# Shaping a nanobody against an HNH endonuclease

Our target is an HNH endonuclease from Chloroflexota, or possibly one domain of it. The site we are looking at is mostly loops, with a little helix and strand, and it mixes acidic and polar side chains with prolines and other hydrophobic residues.

Here is the target: MKFKLIRPTLETPFHIDWAWFDRNHLNAESFVRGQLCYSCHQRFEKGLAVEEVDHIDPETGEVIRMDSLRESILAHCQMQPDYLAPDVPVMQAILRVFLANNNQPLTAVGLSQRLRRSDAETLLRLLTASGVQNGVVPVKL

And here is our starting binder, a 114-residue nanobody: QVQLQESGGGLVQAGGSLRLSCAASGSITSNNIVGWYRQAPGKQREFVAISQNDYTYYAGSVKGRFTISRDNAKNTVYLQMNSLEPEDTAVYYCNVVIGSQAYWGQGTQVTVSA

Modelled complex:
Amino acid sequence: MKFKLIRPTLETPFHIDWAWFDRNHLNAESFVRGQLCYSCHQRFEKGLAVEEVDHIDPETGEVIRMDSLRESILAHCQMQPDYLAPDVPVMQAILRVFLANNNQPLTAVGLSQRLRRSDAETLLRLLTASGVQNGVVPVKL
Amino acid sequence: QVQLQESGGGLVQAGGSLRLSCAASGSITSNNIVGWYRQAPGKQREFVAISQNDYTYYAGSVKGRFTISRDNAKNTVYLQMNSLEPEDTAVYYCNVVIGSQAYWGQGTQVTVSA
Repeated sequence: MKFKLIRPTLETPFHIDWAWFDRNHLNAESFVRGQLCYSCHQRFEKGLAVEEVDHIDPETGEVIRMDSLRESILAHCQMQPDYLAPDVPVMQAILRVFLANNNQPLTAVGLSQRLRRSDAETLLRLLTASGVQNGVVPVKL
Repeated sequence: QVQLQESGGGLVQAGGSLRLSCAASGSITSNNIVGWYRQAPGKQREFVAISQNDYTYYAGSVKGRFTISRDNAKNTVYLQMNSLEPEDTAVYYCNVVIGSQAYWGQGTQVTVSA
């Protein structure tokens, strides 16, 4: 069933659309590198390869293939106290939330609960103001 | 590919109750957004309820009367509908978002007679 989504609402799920980066001639890897904590950033600068690795989902025990940048965020960076600190710009913090949950869709309410610094209505307005930011778009219902 | 099958619709008198079920052919985890929508004749499809983790959200017209729930072990989503009114008459659709893809059931008819 298909319909045109005219404007998102509080029940609209959002996610990162990785194809958005390609369509806009942007390097998604650079955006992900920007979310690494200091120690992980240093490891990649000192030669840790960006390559496909195994990640064990801590909830299910499943083995998931992903690149080592995203795996570093899931396994380490998201647990650091400054990962979602209040001084992280809000659109960057939203990107970090989706990287930390392996891009599972969230509504503006779900984002608000994770960020604890903006109410859901404010986040919805930011996500829909003008233009797509950091590849965060509505899931097509 | 996930397929959804709704059941539990039917004809009920005003003030009555129905419980809708939606069986999914694939696994549903608590992180997946699940929801119910409805479409009455001649109207646009409208939101009824969603659930994700321990968060639920309802359309104002059904809040307090309808309850969304799920049993992830059975890959099933429910909608308990109490105190039904004639304006609740519609085709009810189940929706699940998995892997950033939305999946829809074929719908089940609910008819509430005065």

We number sequentially along each chain, not by an antibody scheme. Every structure and every verdict on binding here is computed, not measured.

At the start, the binder's CDR1 lies against target Pro13 and Gln104 to Leu106, while CDR2 reaches from target Glu11 to Val109. CDR3 meets target His15, Pro105 and Leu141. We compare each variant with the baseline, the best design so far.

## Asn31→Tyr

We begin in CDR1, replacing Asn31, which rests against target Gln104, with tyrosine. The calculation strongly disfavors this variant, so the baseline stands. No reliable pose emerges, leaving us without contacts to explain why.

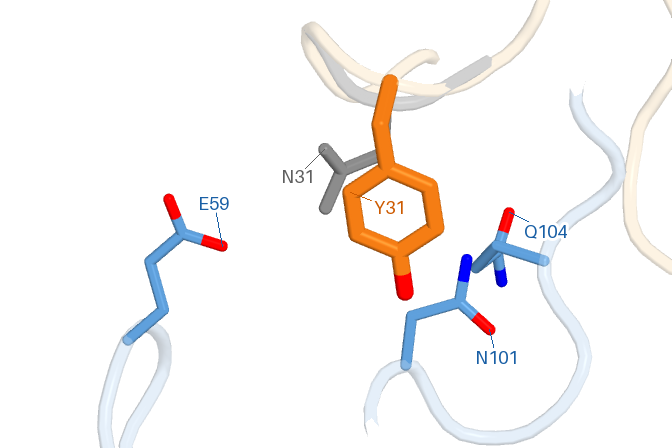
Asn31→Tyr is overlaid on the baseline pose, with the old side chain gray, the new one orange, and target Glu59, Asn101 and Gln104 blue. These views use one predicted model apiece and draw its polar contacts as dashes; the text follows the consensus of the predictions, so the two can differ.

## Tyr55→Leu

In CDR2, Tyr55 leans on target Val109. With leucine there, predicted binding is improved, and we have a new baseline. Leu55 touches target Val109 and Gln113, and binder Tyr57 now reaches Val109 too, though binder Ser100 stops packing against target His15. The smaller side chain may let CDR2 settle closer to the helix.

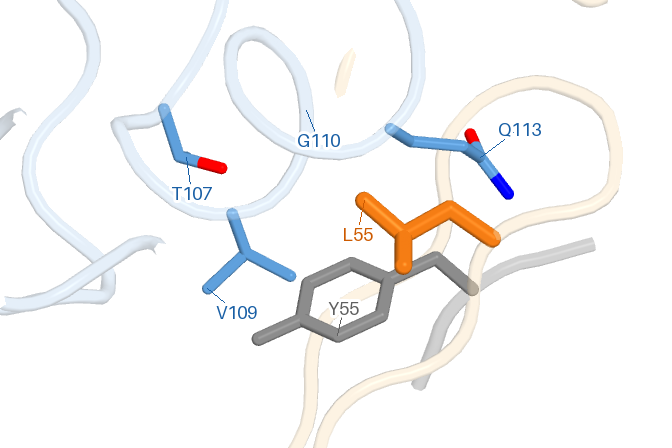
Tyr55→Leu is shown beside target Val109, Gly110 and Gln113.

## Asn31→Tyr, with Leu55 present

In this baseline, Asn31 touches target Gln104 and hydrogen-bonds to it through the binder's backbone. Substituting tyrosine gives a far poorer predicted binder, and we keep asparagine. The ring lies against target Glu59 and Gln104, but the hydrogen bond is gone, and the new packing apparently does not repay that loss here.

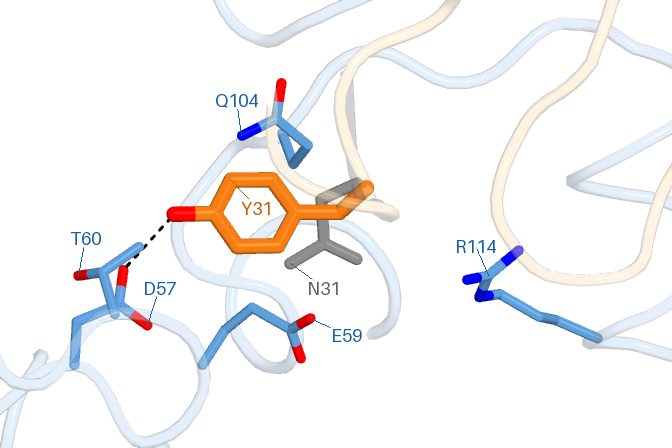
Asn31→Tyr is shown among target Asp57, Glu59 and Gln104.

## Asn31→Ser/Ile33→Tyr

Now serine replaces Asn31, the partner of target Gln104, and tyrosine replaces its CDR1 neighbor Ile33, which sits on target Pro13 and Pro105. The pair is expected to hurt and is dropped. Ser31 only grazes Gln104. Tyr33 keeps Pro13, trades Pro105 for target Thr107 and hydrogen-bonds to the backbone of target Glu11, which binder Ile50 no longer touches. A looser hold on Gln104 and Pro105 may be the cost.

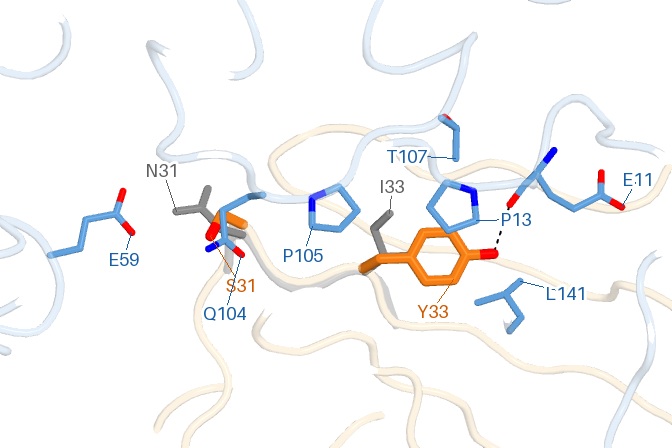
Asn31→Ser/Ile33→Tyr is shown with target Glu11, Pro13, Gln104, Pro105 and Thr107.

## Ile33→Met/Val97→Phe

Both Ile33 and CDR3's Val97 touch target Pro105, with Ile33 also on Pro13. Making them methionine and phenylalanine comes out behind in the prediction, so neither stays. Met33 retains the prolines, while Phe97 extends from Pro105 to target Val139 and Leu141. CDR1 gains hydrogen bonds, but CDR2 loses packing on target Leu10 and Glu11, suggesting that the added bulk shifts the binder.

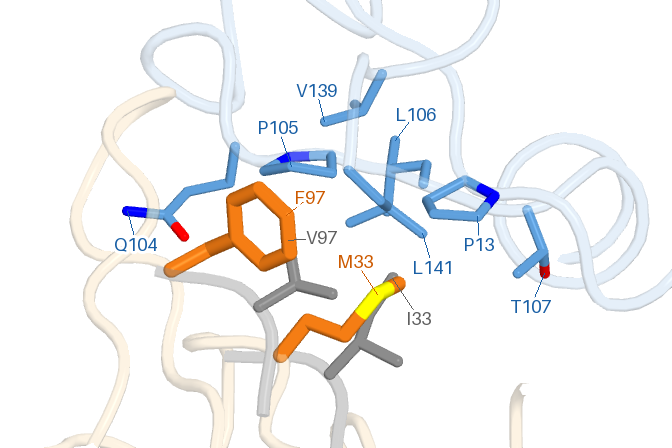
Ile33→Met/Val97→Phe is shown with target Pro13, Pro105, Val139 and Leu141.

## Ile50→Tyr

Back in CDR2, Ile50 lies against target Glu11. Tyrosine here is favored by the calculation and joins Leu55 in the baseline. It keeps Glu11 and reaches target Thr107, both packing and hydrogen-bonding there. The ring plausibly fits this space better than the beta-branched isoleucine.

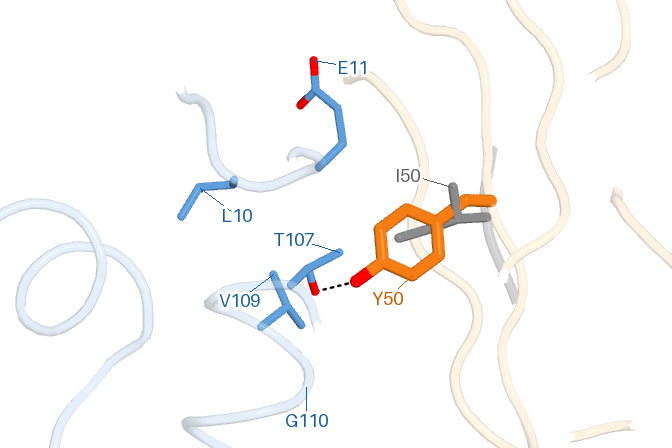
Ile50→Tyr is shown beside target Glu11 and Thr107.

## Tyr50→Lys/Ala102→Arg

What about positive charge? Lysine replaces Tyr50, on target Glu11 and Thr107, and arginine replaces CDR3's Ala102, on target Leu141. Predicted binding is sharply reduced, and we discard both. The binder cannot be placed with confidence. Losing the ring or pushing a long charged group toward a leucine could each be responsible.

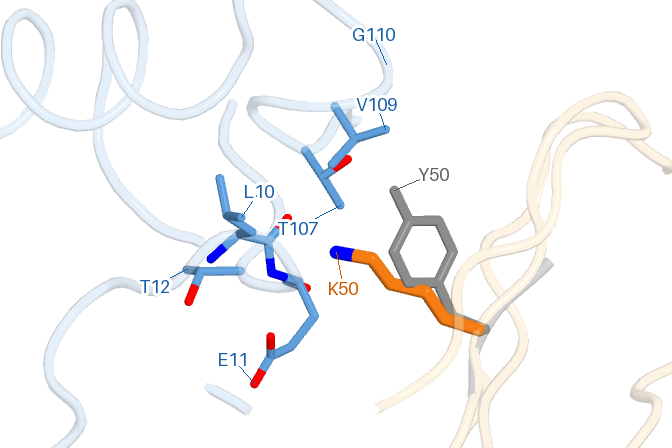
Tyr50→Lys is overlaid on the baseline pose near target Glu11 and Thr107.

## Ile33→Trp/Gln52→Tyr

Here tryptophan replaces Ile33 on target Pro13 and Pro105, and tyrosine replaces CDR2's Gln52, which hydrogen-bonds to the Pro105 backbone. This variant falls far behind in the prediction and is set aside. Its pose is uncertain, but large rings may crowd the prolines, and the glutamine's amide is no longer there to bond.

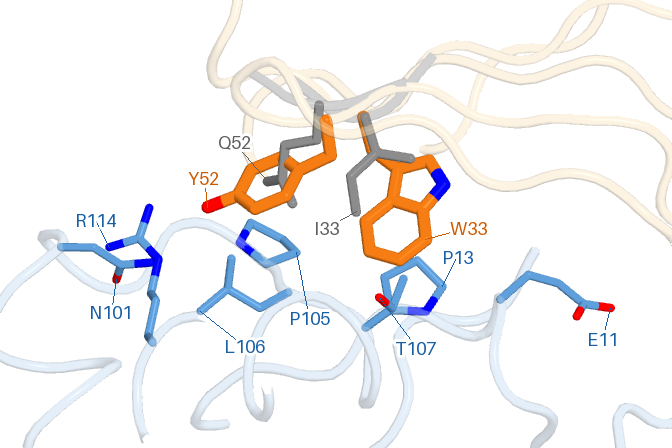
Ile33→Trp/Gln52→Tyr is overlaid on the baseline pose near target Pro13, Pro105 and Leu106.

## Leu55→Tyr

With Tyr50 in place, we return Leu55, on target Val109, to its original tyrosine. The result is a much poorer predicted binder, so leucine stays. Tyr55 touches target Gln113 instead of Val109, which supports the idea that a compact aliphatic side chain suits this helix.

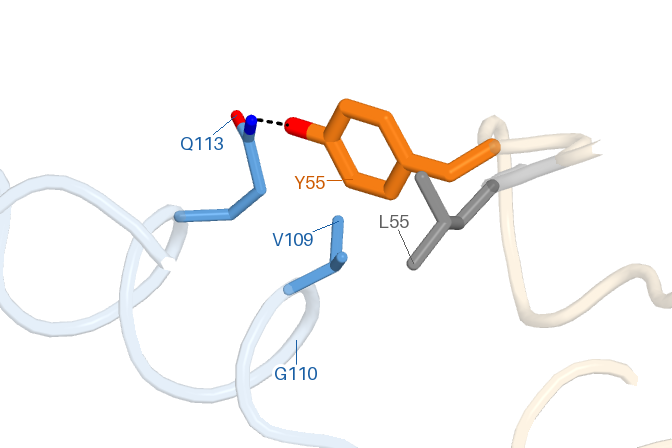
Leu55→Tyr is shown beside target Val109, Gly110 and Gln113.

## Tyr57→Leu/Val97→Leu

CDR2's Tyr57 spans target Leu10 and Val109, and binder Val97 touches target Pro105. Changing both to leucine is expected to hurt badly, and the baseline holds. Leu57 keeps Val109 but exchanges Leu10 for target Glu11, which binder Tyr50 loses. Leu97 adds target Pro13, Val139 and Leu141, and hydrogen bonds appear to target Gln104 and His15. Those gains may not offset the disturbance in CDR2.

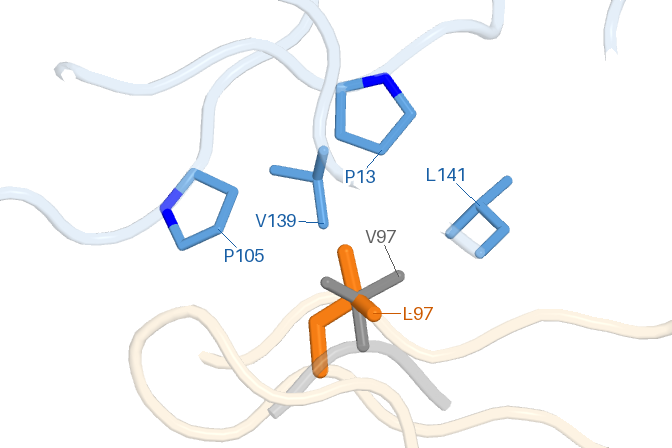
Val97→Leu is shown among target Pro13, Pro105, Val139 and Leu141.

## Tyr50→Asn/Asn95→Thr

Next, asparagine replaces Tyr50, on target Glu11 and Thr107, and threonine replaces CDR3's Asn95, which just brushes target Leu141. The calculation heavily disfavors the pair, and we keep neither. Asn50 bonds to the Glu11 backbone but gives up the ring's contacts, while Thr95 has no lasting partner on the target. Lost packing at position 50 is a plausible cause, though not an isolated one.

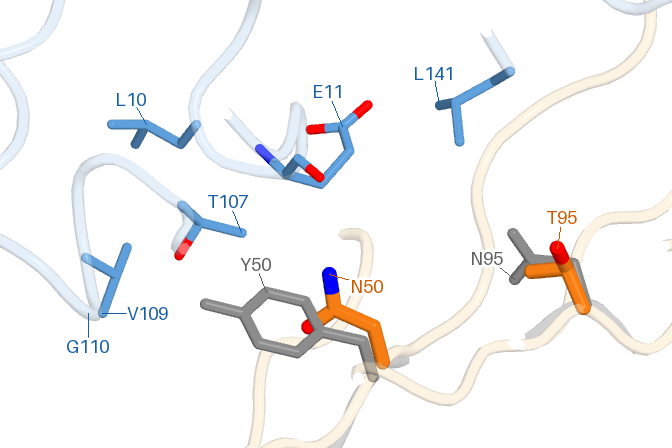
Tyr50→Asn/Asn95→Thr is shown with target Glu11, Thr107 and Leu141.

## Tyr57→Met/Gly99→Leu

Methionine now replaces Tyr57, on target Leu10 and Val109, and leucine replaces CDR3's Gly99, which scarcely reaches target Pro105. Predicted binding drops steeply, so the baseline remains. Without a dependable pose, we can only suspect that the ring is missed or that the loop needs glycine's flexibility.

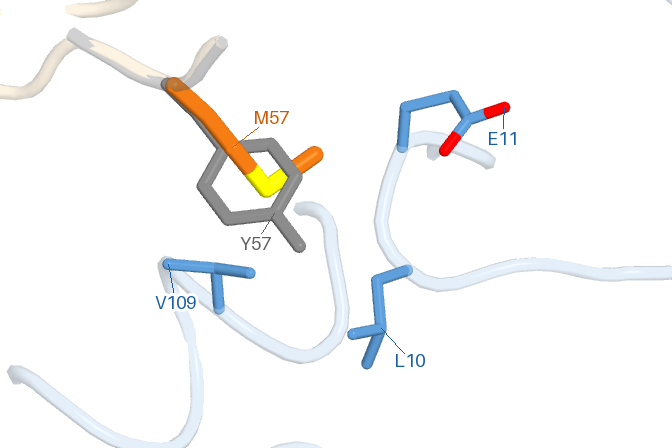
Tyr57→Met is overlaid on the baseline pose near target Leu10, Glu11 and Val109.

## Asn31→Tyr/Val97→Ile

This variant puts tyrosine in place of Asn31, on target Gln104, and isoleucine in place of Val97, on target Pro105. It comes out ahead in the prediction, and both substitutions enter the baseline. Tyr31 hydrogen-bonds to target Asp57 and lies against Asp57, Glu59 and Gln104, while Ile97 sits on target Pro13. Binder Thr29 and Ser30 now engage Glu59, and binder Ser100 bonds to target His15.

Remember that Tyr31 alone is strongly disfavored in the earlier baselines, where no Asp57 bond is seen. Ile97, the Tyr50 acquired since, or both may position the binder so that the hydroxyl can reach that carboxylate. We cannot credit either substitution alone.

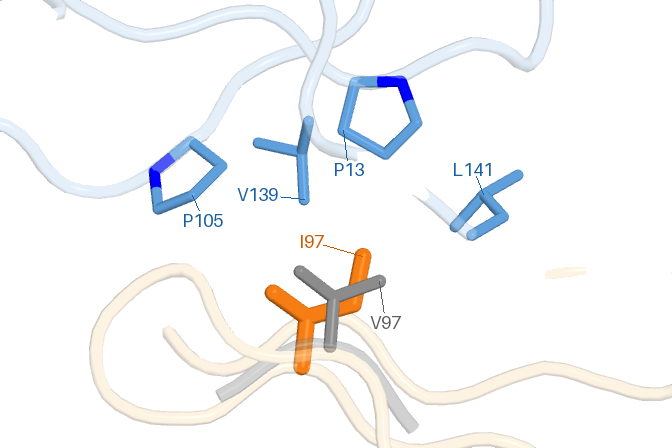
Val97→Ile is shown among target Pro13, Pro105, Val139 and Leu141.

## Tyr50→Leu

Tyr50 still touches target Glu11 and Thr107, with a hydrogen bond to the latter. With leucine instead, predicted binding is essentially unchanged, and the baseline keeps tyrosine. Leu50 touches only Glu11, so the Thr107 bond looks dispensable here. Since isoleucine also touches Glu11, contacts alone do not explain why it trails tyrosine while leucine keeps up; shape or the changed background may matter.

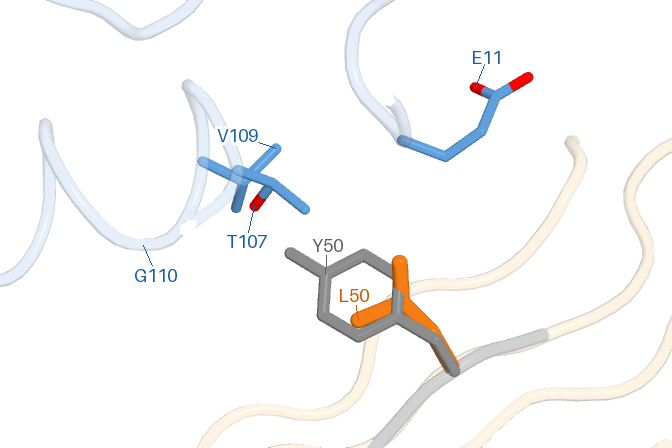
Tyr50→Leu is shown beside target Glu11 and Thr107.

## Leu55→Phe/Ser100→Thr

Phenylalanine replaces Leu55, on target Val109, and threonine replaces CDR3's Ser100, which touches and hydrogen-bonds to target His15. This is a far poorer predicted binder, and we leave it. No convincing pose is found. Trouble with a ring at 55 would echo tyrosine there, but threonine's extra methyl could also interfere.

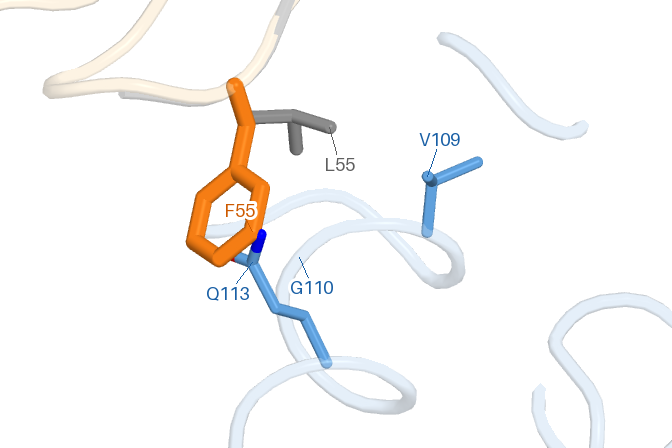
Leu55→Phe is overlaid on the baseline pose near target Val109, Gly110 and Gln113.

## Tyr31→Asn/Ile33→Leu

In CDR1, Tyr31, on target Asp57, Glu59 and Gln104, reverts to asparagine, while Ile33, on target Pro13 and Pro105, becomes leucine. Predicted binding is greatly reduced, and neither is retained. Asn31 only skims Gln104, and Leu33 makes faint contact with the prolines and target Thr107. The loop seems to loosen at both positions.

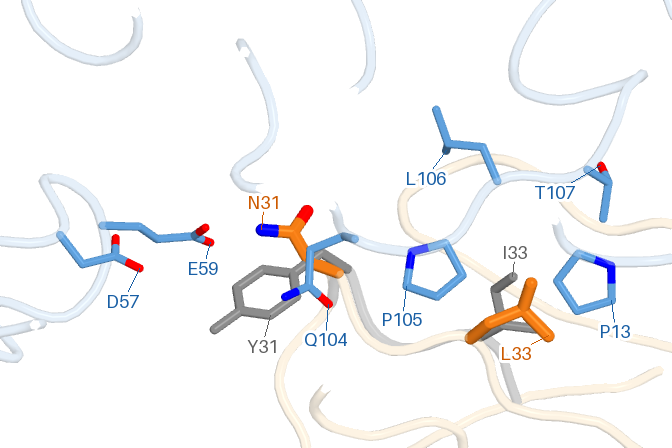
Tyr31→Asn/Ile33→Leu is shown with target Pro13, Asp57, Glu59, Gln104 and Pro105.

## Asp54→Phe

CDR2's Asp54 makes only glancing contact with target Gln113. Phenylalanine here is strongly disfavored by the calculation, so aspartate stays. There is no trustworthy pose, and so slight a contact does not explain the drop. Perhaps aspartate supports the shape of the CDR2 turn.

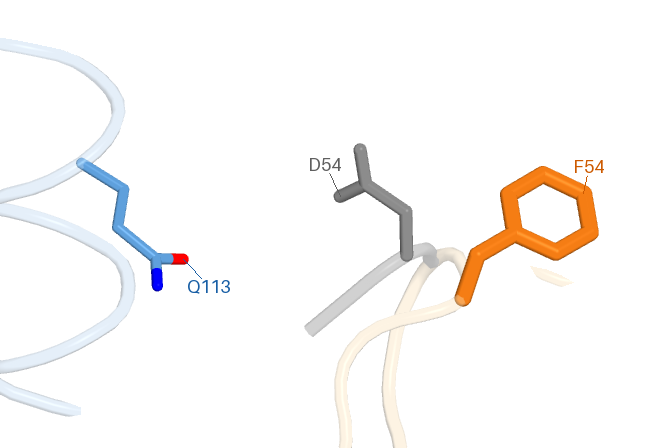
Asp54→Phe is shown near target Gln113.

## What this target wants

The best design carries Asn31→Tyr/Ile50→Tyr/Tyr55→Leu/Val97→Ile. It is a far better predicted binder than the start, with a confidently modelled interface.

Its sequence is: QVQLQESGGGLVQAGGSLRLSCAASGSITSYNIVGWYRQAPGKQREFVAYSQNDLTYYAGSVKGRFTISRDNAKNTVYLQMNSLEPEDTAVYYCNVIIGSQAYWGQGTQVTVSA

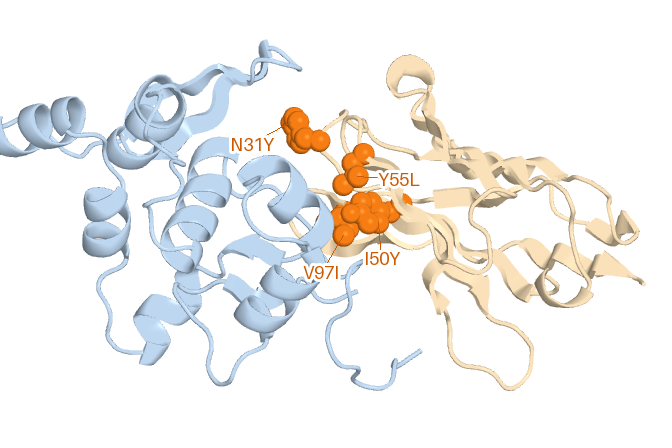
The final complex is shown with the target pale blue, the binder pale orange, and side chains that differ from the start as orange spheres.

So what do the predictions favor? In the binder's CDR2, they favor leucine over tyrosine at 55, against target Val109, and a substantial uncharged side chain at 50, tyrosine or leucine, against target Glu11. In CDR1, they favor Tyr31 bonding to target Asp57, with Thr29 and Ser30 on target Glu59, but we see that benefit only alongside binder Tyr50 and Ile97.

Around target Pro13 and Pro105, the favored design uses moderate, branched hydrophobic residues, Ile33 and Ile97. It also preserves binder Gln52 bonded to the Pro105 backbone, Tyr57 across target Leu10 and Val109, and Ser100 bonded to target His15. Binder Phe47 covers target Glu11, while Ala102 and Trp104 cover target Leu141.

The predictions argue against rings at binder positions 54 and 55. With less certainty, because these substitutions come in pairs, they also discourage lysine or asparagine at 50, leucine or phenylalanine at 97, replacing Ile33, Gln52 or Tyr57, and enlarging the small CDR3 residues at 99, 100 and 102. Overall, they favor side chains that fit their own patch while letting the other loops keep their hold.